Nanobody substitutions against a Bacteroidota cupin domain

A target tyrosine, met by both CDR1 and CDR3 of the starting nanobody, marked the site on this cupin type-1 domain-containing protein from Bacteroidota. The site also took in a nonpolar patch of strands and loops and a basic C-terminal tail.

Target sequence: MLEGDPSKEGPFTVRLQMPANYTIPPHTHPTIEHVTVIEGSAYFGMGNTLNRGAAKQLKRGGYAVLPANMAHYAFSKSRAVVQVHGMGPFAITYINPADDPRNKH

Starting nanobody: QVQLVESGGGLVQAGGSLRLSCAASGFLNFNYRMRWYRQAPGKEREWVAAITSLGGTTYYADSVKGRFTISRDNAKNTVYLQMNSLKPEDTAVYYCNVRDELTSNDDYRYWGQGTQVTVSA

Co-folded model of the target and the binder:
């Protein structure tokens, strides 16, 4: 964690380490999300359904803004590091409940 | 790689209390869930309690609700299970588990080695 705490009110900055073939299924956030690729490449797509062919590649230094409440997904092919910046509380709502790991004990 | 180490188990009389700790080392993405499970001799492992990294929401199995409290110390990457009003039925090996909740991939879950809790009559 570089700044703040995404579970609390206020600005936060964190870095995700995405191993090879790491997939974040379609989801939304209540707040705007700013992403910067720090290392490797990450792939980002919009919509309620994971469509790997429609995703846009962001390489090191690549930047995108993911609007509040807009469905999106992300994945890696090889190891990547992505920096996420936004305002907390940062929540995640998965579009398909079967994709939500929080439904498991 | 994430490693989980449980501690705080021991022998206690019925009605007593223990506080278990689960220390995590290694890297976890910011969205994960820590869980406690237990396994008594000859029984299947059962879920006890959980806490989320986002929001700090807590969940409890009916058998422990009101007696056990799960909590986190983010500065220490440690999760605690405060166990009060212990009964002989709570005797088990208690395991800590963490799962990355950002990915749908099941490979990102980790288990500790367990700590023994024994509650005598």
């Amino acid at each position: 964690m570089l700044e703040g705490d995404p579970s609390k009110e206020g600005p936060f900055t964190v870095r995700l380490q995405m191993p090879a073939n790491y997939t974040i299924p379609p989801h939304t956030h209540p707040t705007i999300e700013h992403v910067t690729v720090i290392e490797g490449s990450a792939y980002f797509g919009m919509g309620n359904t994971l469509n790997r062919g429609a995703a846009k590649q962001l390489k090191r230094g690549g930047y995108a803004v993911l609007p509040a409440n807009m469905a999106h997904y992300a994945f890696s092919k090889s190891r990547a590091v992505v920096q996420v910046h936004g305002m907390g509380p940062f929540a995640i709502t998965y579009i398909n409940p079967a994709d939500d790991p929080r439904n498991k004990h | 790689q994430v490693q989980l180490v449980e501690s705080g188990g021991g022998l206690v009389q019925a009605g007593g209390s223990l506080r278990l700790s689960c220390a995590a080392s290694g890297f976890l993405n910011f969205n994960y869930r820590m869980r406690w499970y237990r396994q008594a001799p000859g029984k299947e492992r059962e879920w006890v309690a959980a806490i989320t990294s986002l929001g700090g929401t807590t969940y409890y199995a009916d058998s422990v609700k009101g007696r056990f409290t799960i909590s986190r110390d983010n500065a220490k990457n440690t999760v605690y299970l405060q166990m009060n009003s212990l009964k002989p039925e709570d005797t088990a090996v208690y395991y800590c588990n963490v799962r990355d909740e950002l990915t749908s991939n099941d490979d990102y879950r980790y288990w500790g080695q367990g700590t023994q809790v024994t509650v005598s009559a």

All structures and outcomes here came from computed predictions, and no affinity was measured. Numbering runs sequentially along each chain, without an antibody scheme. Each variant was built on and compared with the incumbent, the best design up to that point.

1. When N29H was introduced into the binder, predicted binding weakened. In CDR1, N29 had rested against target L16 and hydrogen-bonded to target Y22 and the Q17 backbone. The variant could not be placed reliably, but a bulkier imidazole ring may have been unable to reproduce the bonding geometry of the small amide.

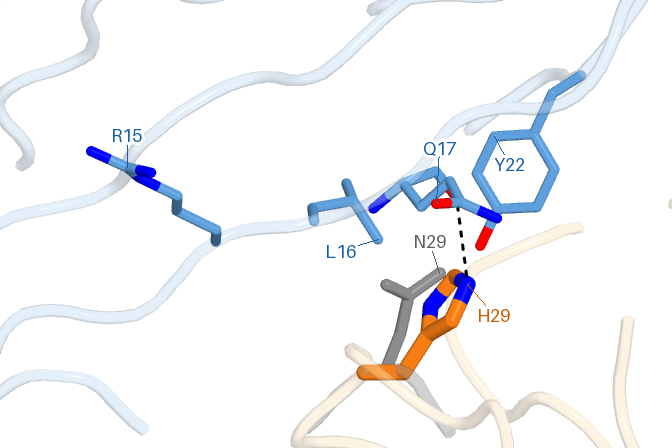
N29H near target L16, Q17 and Y22, with the old side chain in gray, the new one in orange and target residues in blue. Only one of the repeated predictions is pictured each time, with dashes for its possible hydrogen bonds; the description keeps to bonds found in a majority of the models.

2. After F30E and R35Q, both in CDR1, the computed affinity was lower. F30 had lain on target P6, V14, L16 and F90, while R35 had bonded to the backbone of target K104. No dependable pose emerged. Putting a carboxylate on that nonpolar patch was a plausible cost, though it could not be separated from the loss of the arginine.

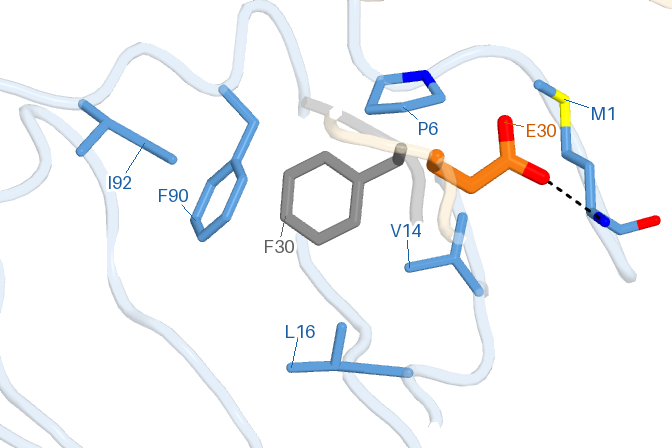
F30E with target P6, V14, L16 and F90.

3. The modelled grip of the F27Y, N29S, D100F and N105K variant loosened, and its placement was uncertain. In CDR1, F27 had touched target Q17; in CDR3, N105 had only grazed target N21. Binder N29 and D100 had both hydrogen-bonded to target Y22, so replacing them together may have deprived that tyrosine of its polar partners.

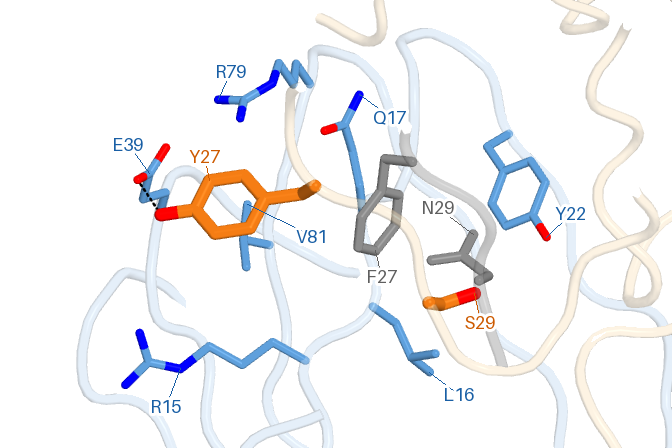
N29S and F27Y with target L16, Q17 and Y22.

4. The L102V and T103M variant was dropped, as it was predicted to bind worse. In CDR3, L102 had reached target L16 and I24, and T103 had leaned on target Y22 while bonding to the T23 backbone. Valine has less reach than leucine, and methionine lacks threonine's hydroxyl. Either could have mattered, and there was no trustworthy structure to distinguish them.

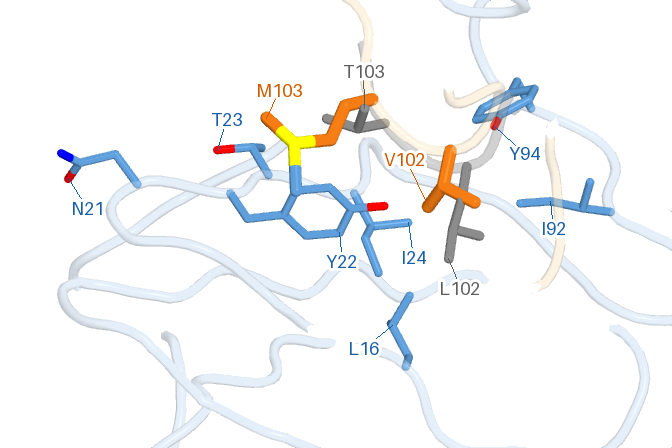
L102V and T103M with target L16, Y22, T23 and I24.

5. With F27L, E101Y, L102F and Y108W introduced, binding was expected to weaken. Binder E101 and L102 had held target Y94 through their backbones, Y108 had covered target P19 and Y22, and F27 had met target Q17. Three CDR3 side chains grew at once, but without a reliable pose no single substitution could be blamed. The starting design remained the incumbent.

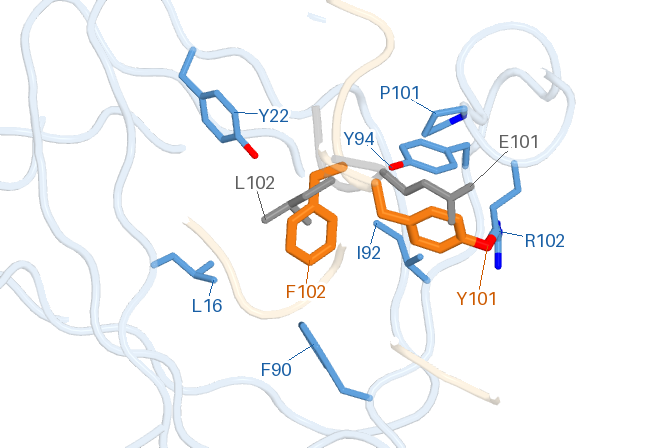
L102F and E101Y with target L16, Y22, Y94, P101 and R102.

6. After R33E, the predicted affinity was higher, and this variant became the incumbent. In CDR1, R33 had bonded to the backbone of target R102, at the price of bringing two positive charges together. E33 gave up that bond but still lay against the arginine. No salt bridge appeared, so relief of repulsion seemed the likeliest explanation. Elsewhere, binder N31 replaced N29 as a hydrogen-bond partner of target Y22, binder N74 gained target M1 and D5, and binder L54 left target P6 and S7.

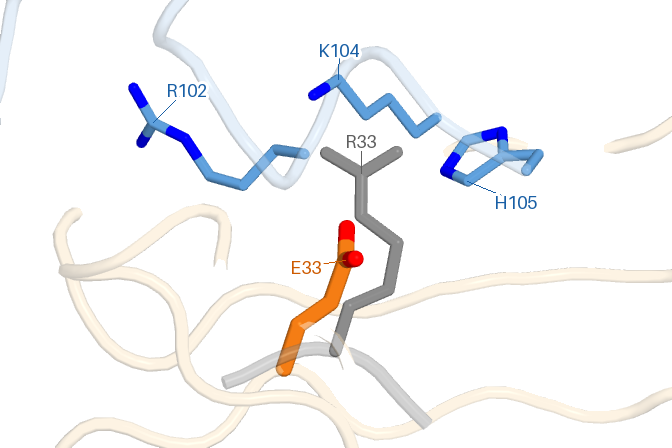
R33E with target R102, K104 and H105.

7. The computed grip of the N31Y and D100N variant loosened sharply. In the incumbent, both N31 in CDR1 and D100 in CDR3 had hydrogen-bonded to target Y22. A much longer side chain at one position and a neutral amide at the other could have disturbed that arrangement, although the new complex was too uncertain to confirm it.

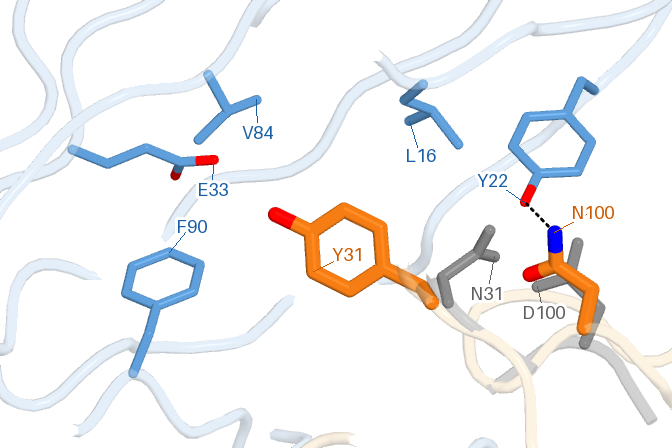
N31Y and D100N with target L16, Y22 and F90.

8. The T52I and Y108K variant was discarded, with far worse predicted binding and no settled pose. T52 in CDR2 had only brushed target R102, whereas Y108 in CDR3 had lain against target P19 and Y22. Trading that ring for a flexible, charged lysine looked the more costly change, but neither substitution was tested alone.

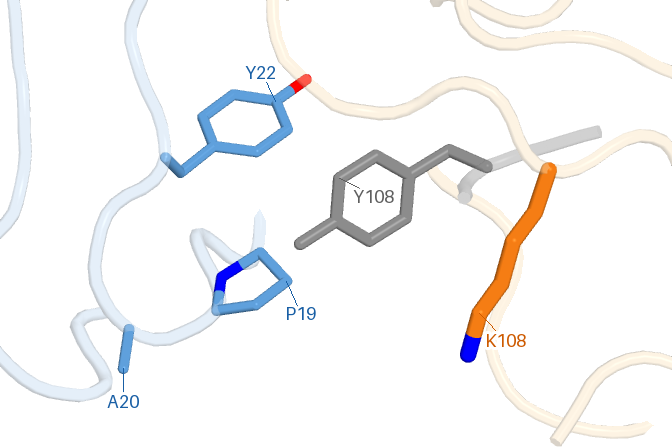
Y108K with target P19, A20 and Y22.

9. When L54V was introduced, modelled binding weakened greatly. This CDR2 leucine had sat against target F90 and I92. Valine is shorter and branches nearer the backbone, so it may have fallen short of them in the way this incumbent docked. The variant gave no reliable structure in which to check that inference.

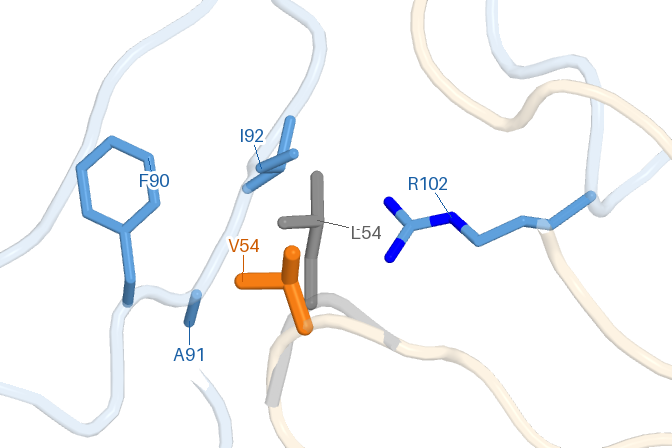
L54V with target F90, A91, I92 and R102.

10. After N31F and S53T, the expected affinity was higher, and both were carried forward. Binder position 31 exchanged its hydrogen bond to target Y22 for contact with target P6, V14 and F90, a nonpolar surface well suited to a phenyl ring. T53 in CDR2, like the serine before it, only skimmed the target, which pointed toward F31 as the main contributor. Binder F30 also shifted from target L16 to M1, and the binder L54 backbone gained a bond to target R102.

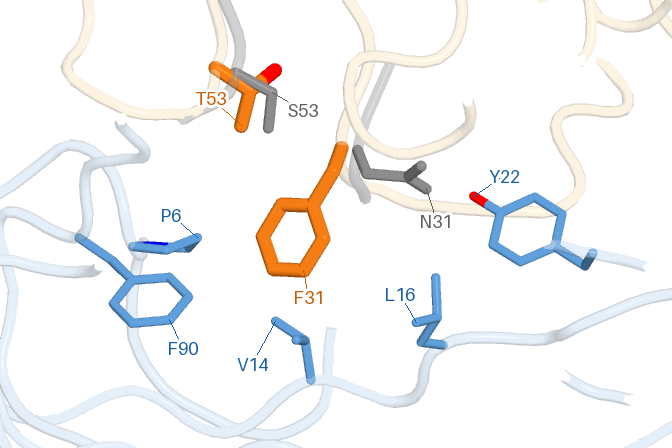
N31F and S53T with target P6, V14, Y22 and F90.

11. The predicted grip of the F30L, L54Y, Y59S and Y108G variant loosened a great deal. It removed aromatic rings from three binder positions: F30 on target M1, P6 and V14, Y59 on target H105, and Y108 on target P19 and Y22. It also enlarged binder L54 beside target F90, A91 and I92. Lost packing or crowding could have been responsible, but the model did not settle on a placement.

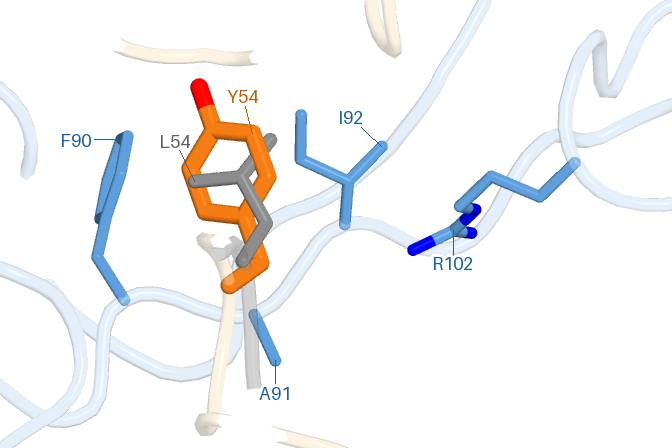
L54Y with target F90, A91, I92 and R102.

12. The L28P, R35P, G55T and T103I variant was rejected, being computed to bind far worse. Binder L28 had touched target Q17, while R35, G55 and T103 had bonded to the target backbone at P101, F90 and T23, respectively. No credible pose was obtained. Adding prolines and replacing a glycine could have distorted CDR1 and CDR2, and isoleucine offered no hydroxyl for hydrogen bonding.

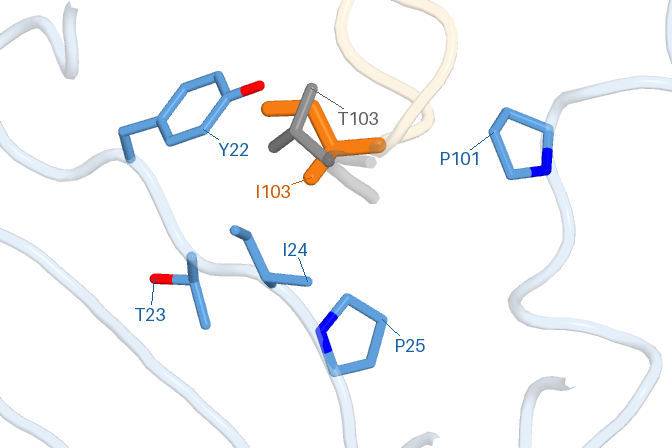
T103I with target Y22, T23 and I24.

13. With R35H, T52A, Y59F and D100Y introduced, predicted binding weakened severely. Binder R35, T52 and Y59 had together held the target tail at P101, R102 and H105, and all three became smaller. Binder D100, the compact partner of target Y22, became a bulky ring. The complex was poorly defined, so the damage could have arisen in either region.

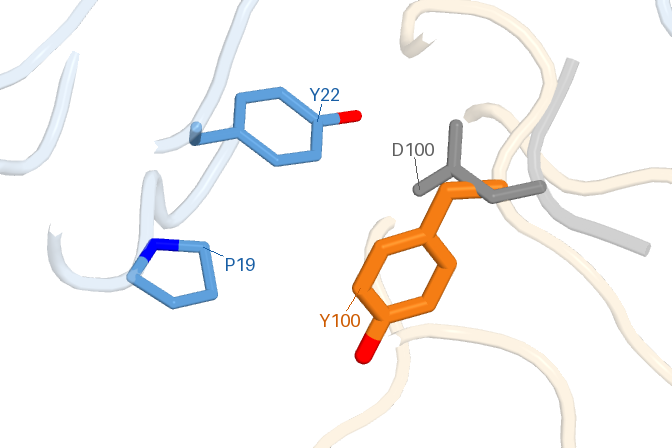
D100Y with target P19 and Y22.

14. After F30I and Y59F, the modelled affinity was about the same, and the incumbent stayed. I30 kept target P6 and M1 but lost V14, and F59 made only glancing contact with target H105. Meanwhile, binder R35 bonded to the target K104 backbone and binder E101 formed a salt bridge with target R102. These polar gains may have offset the thinner packing.

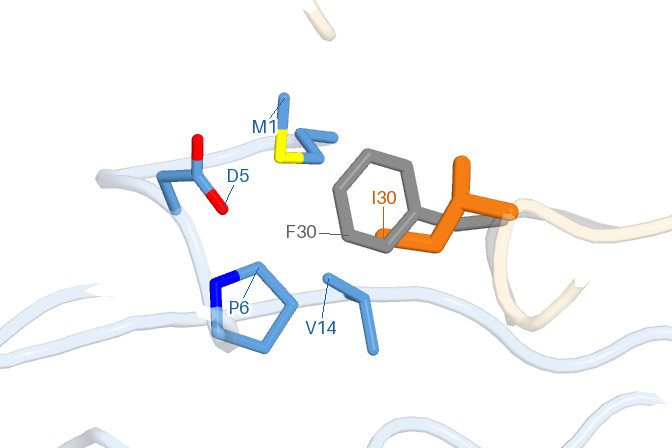
F30I with target M1, P6 and V14.

15. The computed grip of the F31L variant loosened. Where F31 had covered target P6, V14 and F90, leucine merely grazed target L16. Hydrogen bonds from binder R35, L54 and G55 to the target also disappeared. This single substitution suggested that nonpolar character alone was insufficient here, and that the broad ring helped seat the neighbouring CDR2 loop as well.

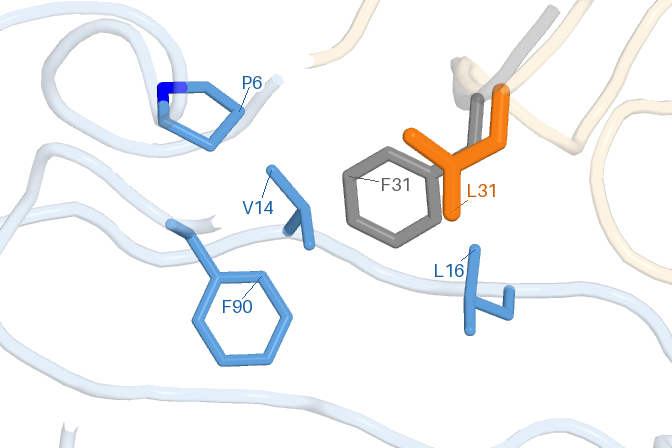
F31L with target P6, V14, L16 and F90.

16. The E101L variant was a keeper, predicted to bind better, and became the incumbent. In CDR3, L101 preserved the backbone bond to target Y94 and the contact with target R102, and added target P101. Leucine plausibly suited the proline ring and the arginine's aliphatic stem better than a glutamate that had formed no salt bridge in the previous incumbent. CDR1 also adjusted: F27 regained target Q17 and F30 regained target L16 and F90, while F31 left target P6 and V14.

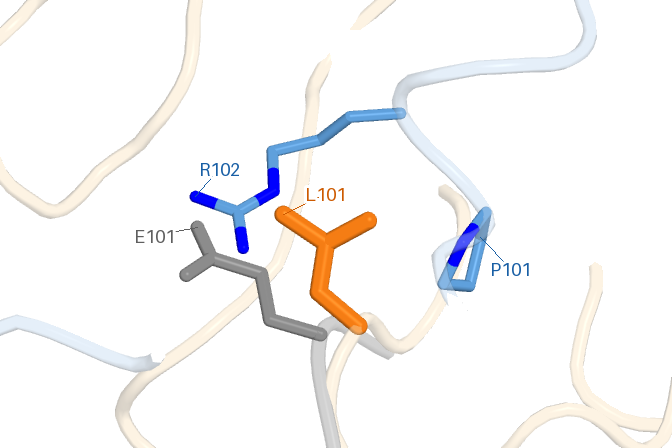
E101L with target P101 and R102.

17. When T53S, L54V, L102F and R109S were introduced, predicted binding improved, and all four were kept. Binder L102 had rested on target Y22; F102 spanned target L16, Y22, I24 and F90 and retained the backbone bond to Y94. V54 kept the leucine's contacts with target P6, S7 and F90, S53 remained marginal, and position 109 had no steady contact before or after. Binder N29 also recovered its bond to target Y22. Fuller packing by F102 was the likeliest source of the gain, though it was not isolated. L102F had been part of a loss in variant 5, and L54V had lost alone in variant 9, so their effects apparently depended on the surrounding residues.

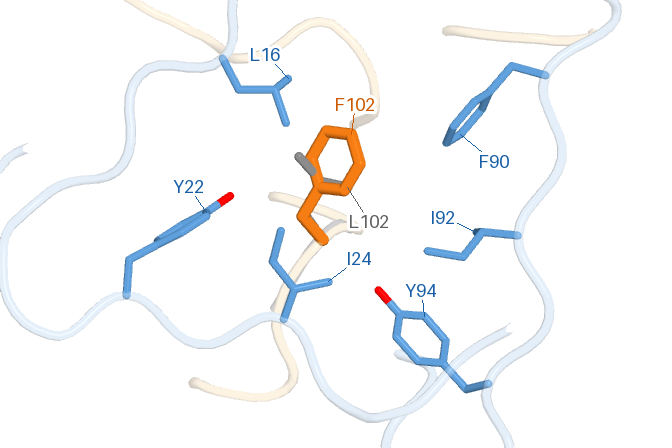
L102F with target L16, Y22, I24, F90 and Y94.

Variant 17 was the best design overall, with a confidently modelled interface and far better predicted binding than the start. It carried N31F, R33E, L54V, E101L, L102F and R109S, position 53 having returned to serine.

Final nanobody: QVQLVESGGGLVQAGGSLRLSCAASGFLNFFYEMRWYRQAPGKEREWVAAITSVGGTTYYADSVKGRFTISRDNAKNTVYLQMNSLKPEDTAVYYCNVRDLFTSNDDYSYWGQGTQVTVSA

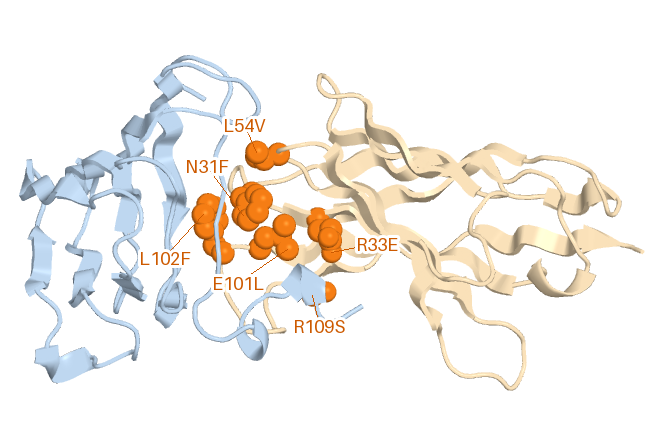
The whole final complex, with the target in pale blue, the binder in pale orange and side chains that differ from the start as orange spheres.

For this target, the predictions favored broad nonpolar coverage of the patch around its L16 and F90, supplied by binder F30, F31 and F102. Phenylalanine outperformed leucine at binder position 31, whereas position 30 tolerated isoleucine alongside Y59F. Binder position 54 carried an aliphatic side chain whose acceptable length seemed to depend on how the loop sat.

Around target Y22, the predictions favored keeping small hydrogen-bonding residues at binder positions 29, 100 and 103, and tyrosine at 108. Every variant that altered one of these fared worse, although only position 29 was tested alone. Along the target's basic tail, they favored glutamate over arginine at binder position 33 and leucine at 101, with binder R35, W47 and Y59 against target H105 and binder D106 paired with target K104.

The changes to avoid, by the same predictions, were a positive charge at binder position 33 beside target R102, a smaller side chain in place of F31, and histidine in place of N29. Variants with several substitutions argued more tentatively against charge on the nonpolar patch, prolines in CDR1 and bulky rings at binder position 100.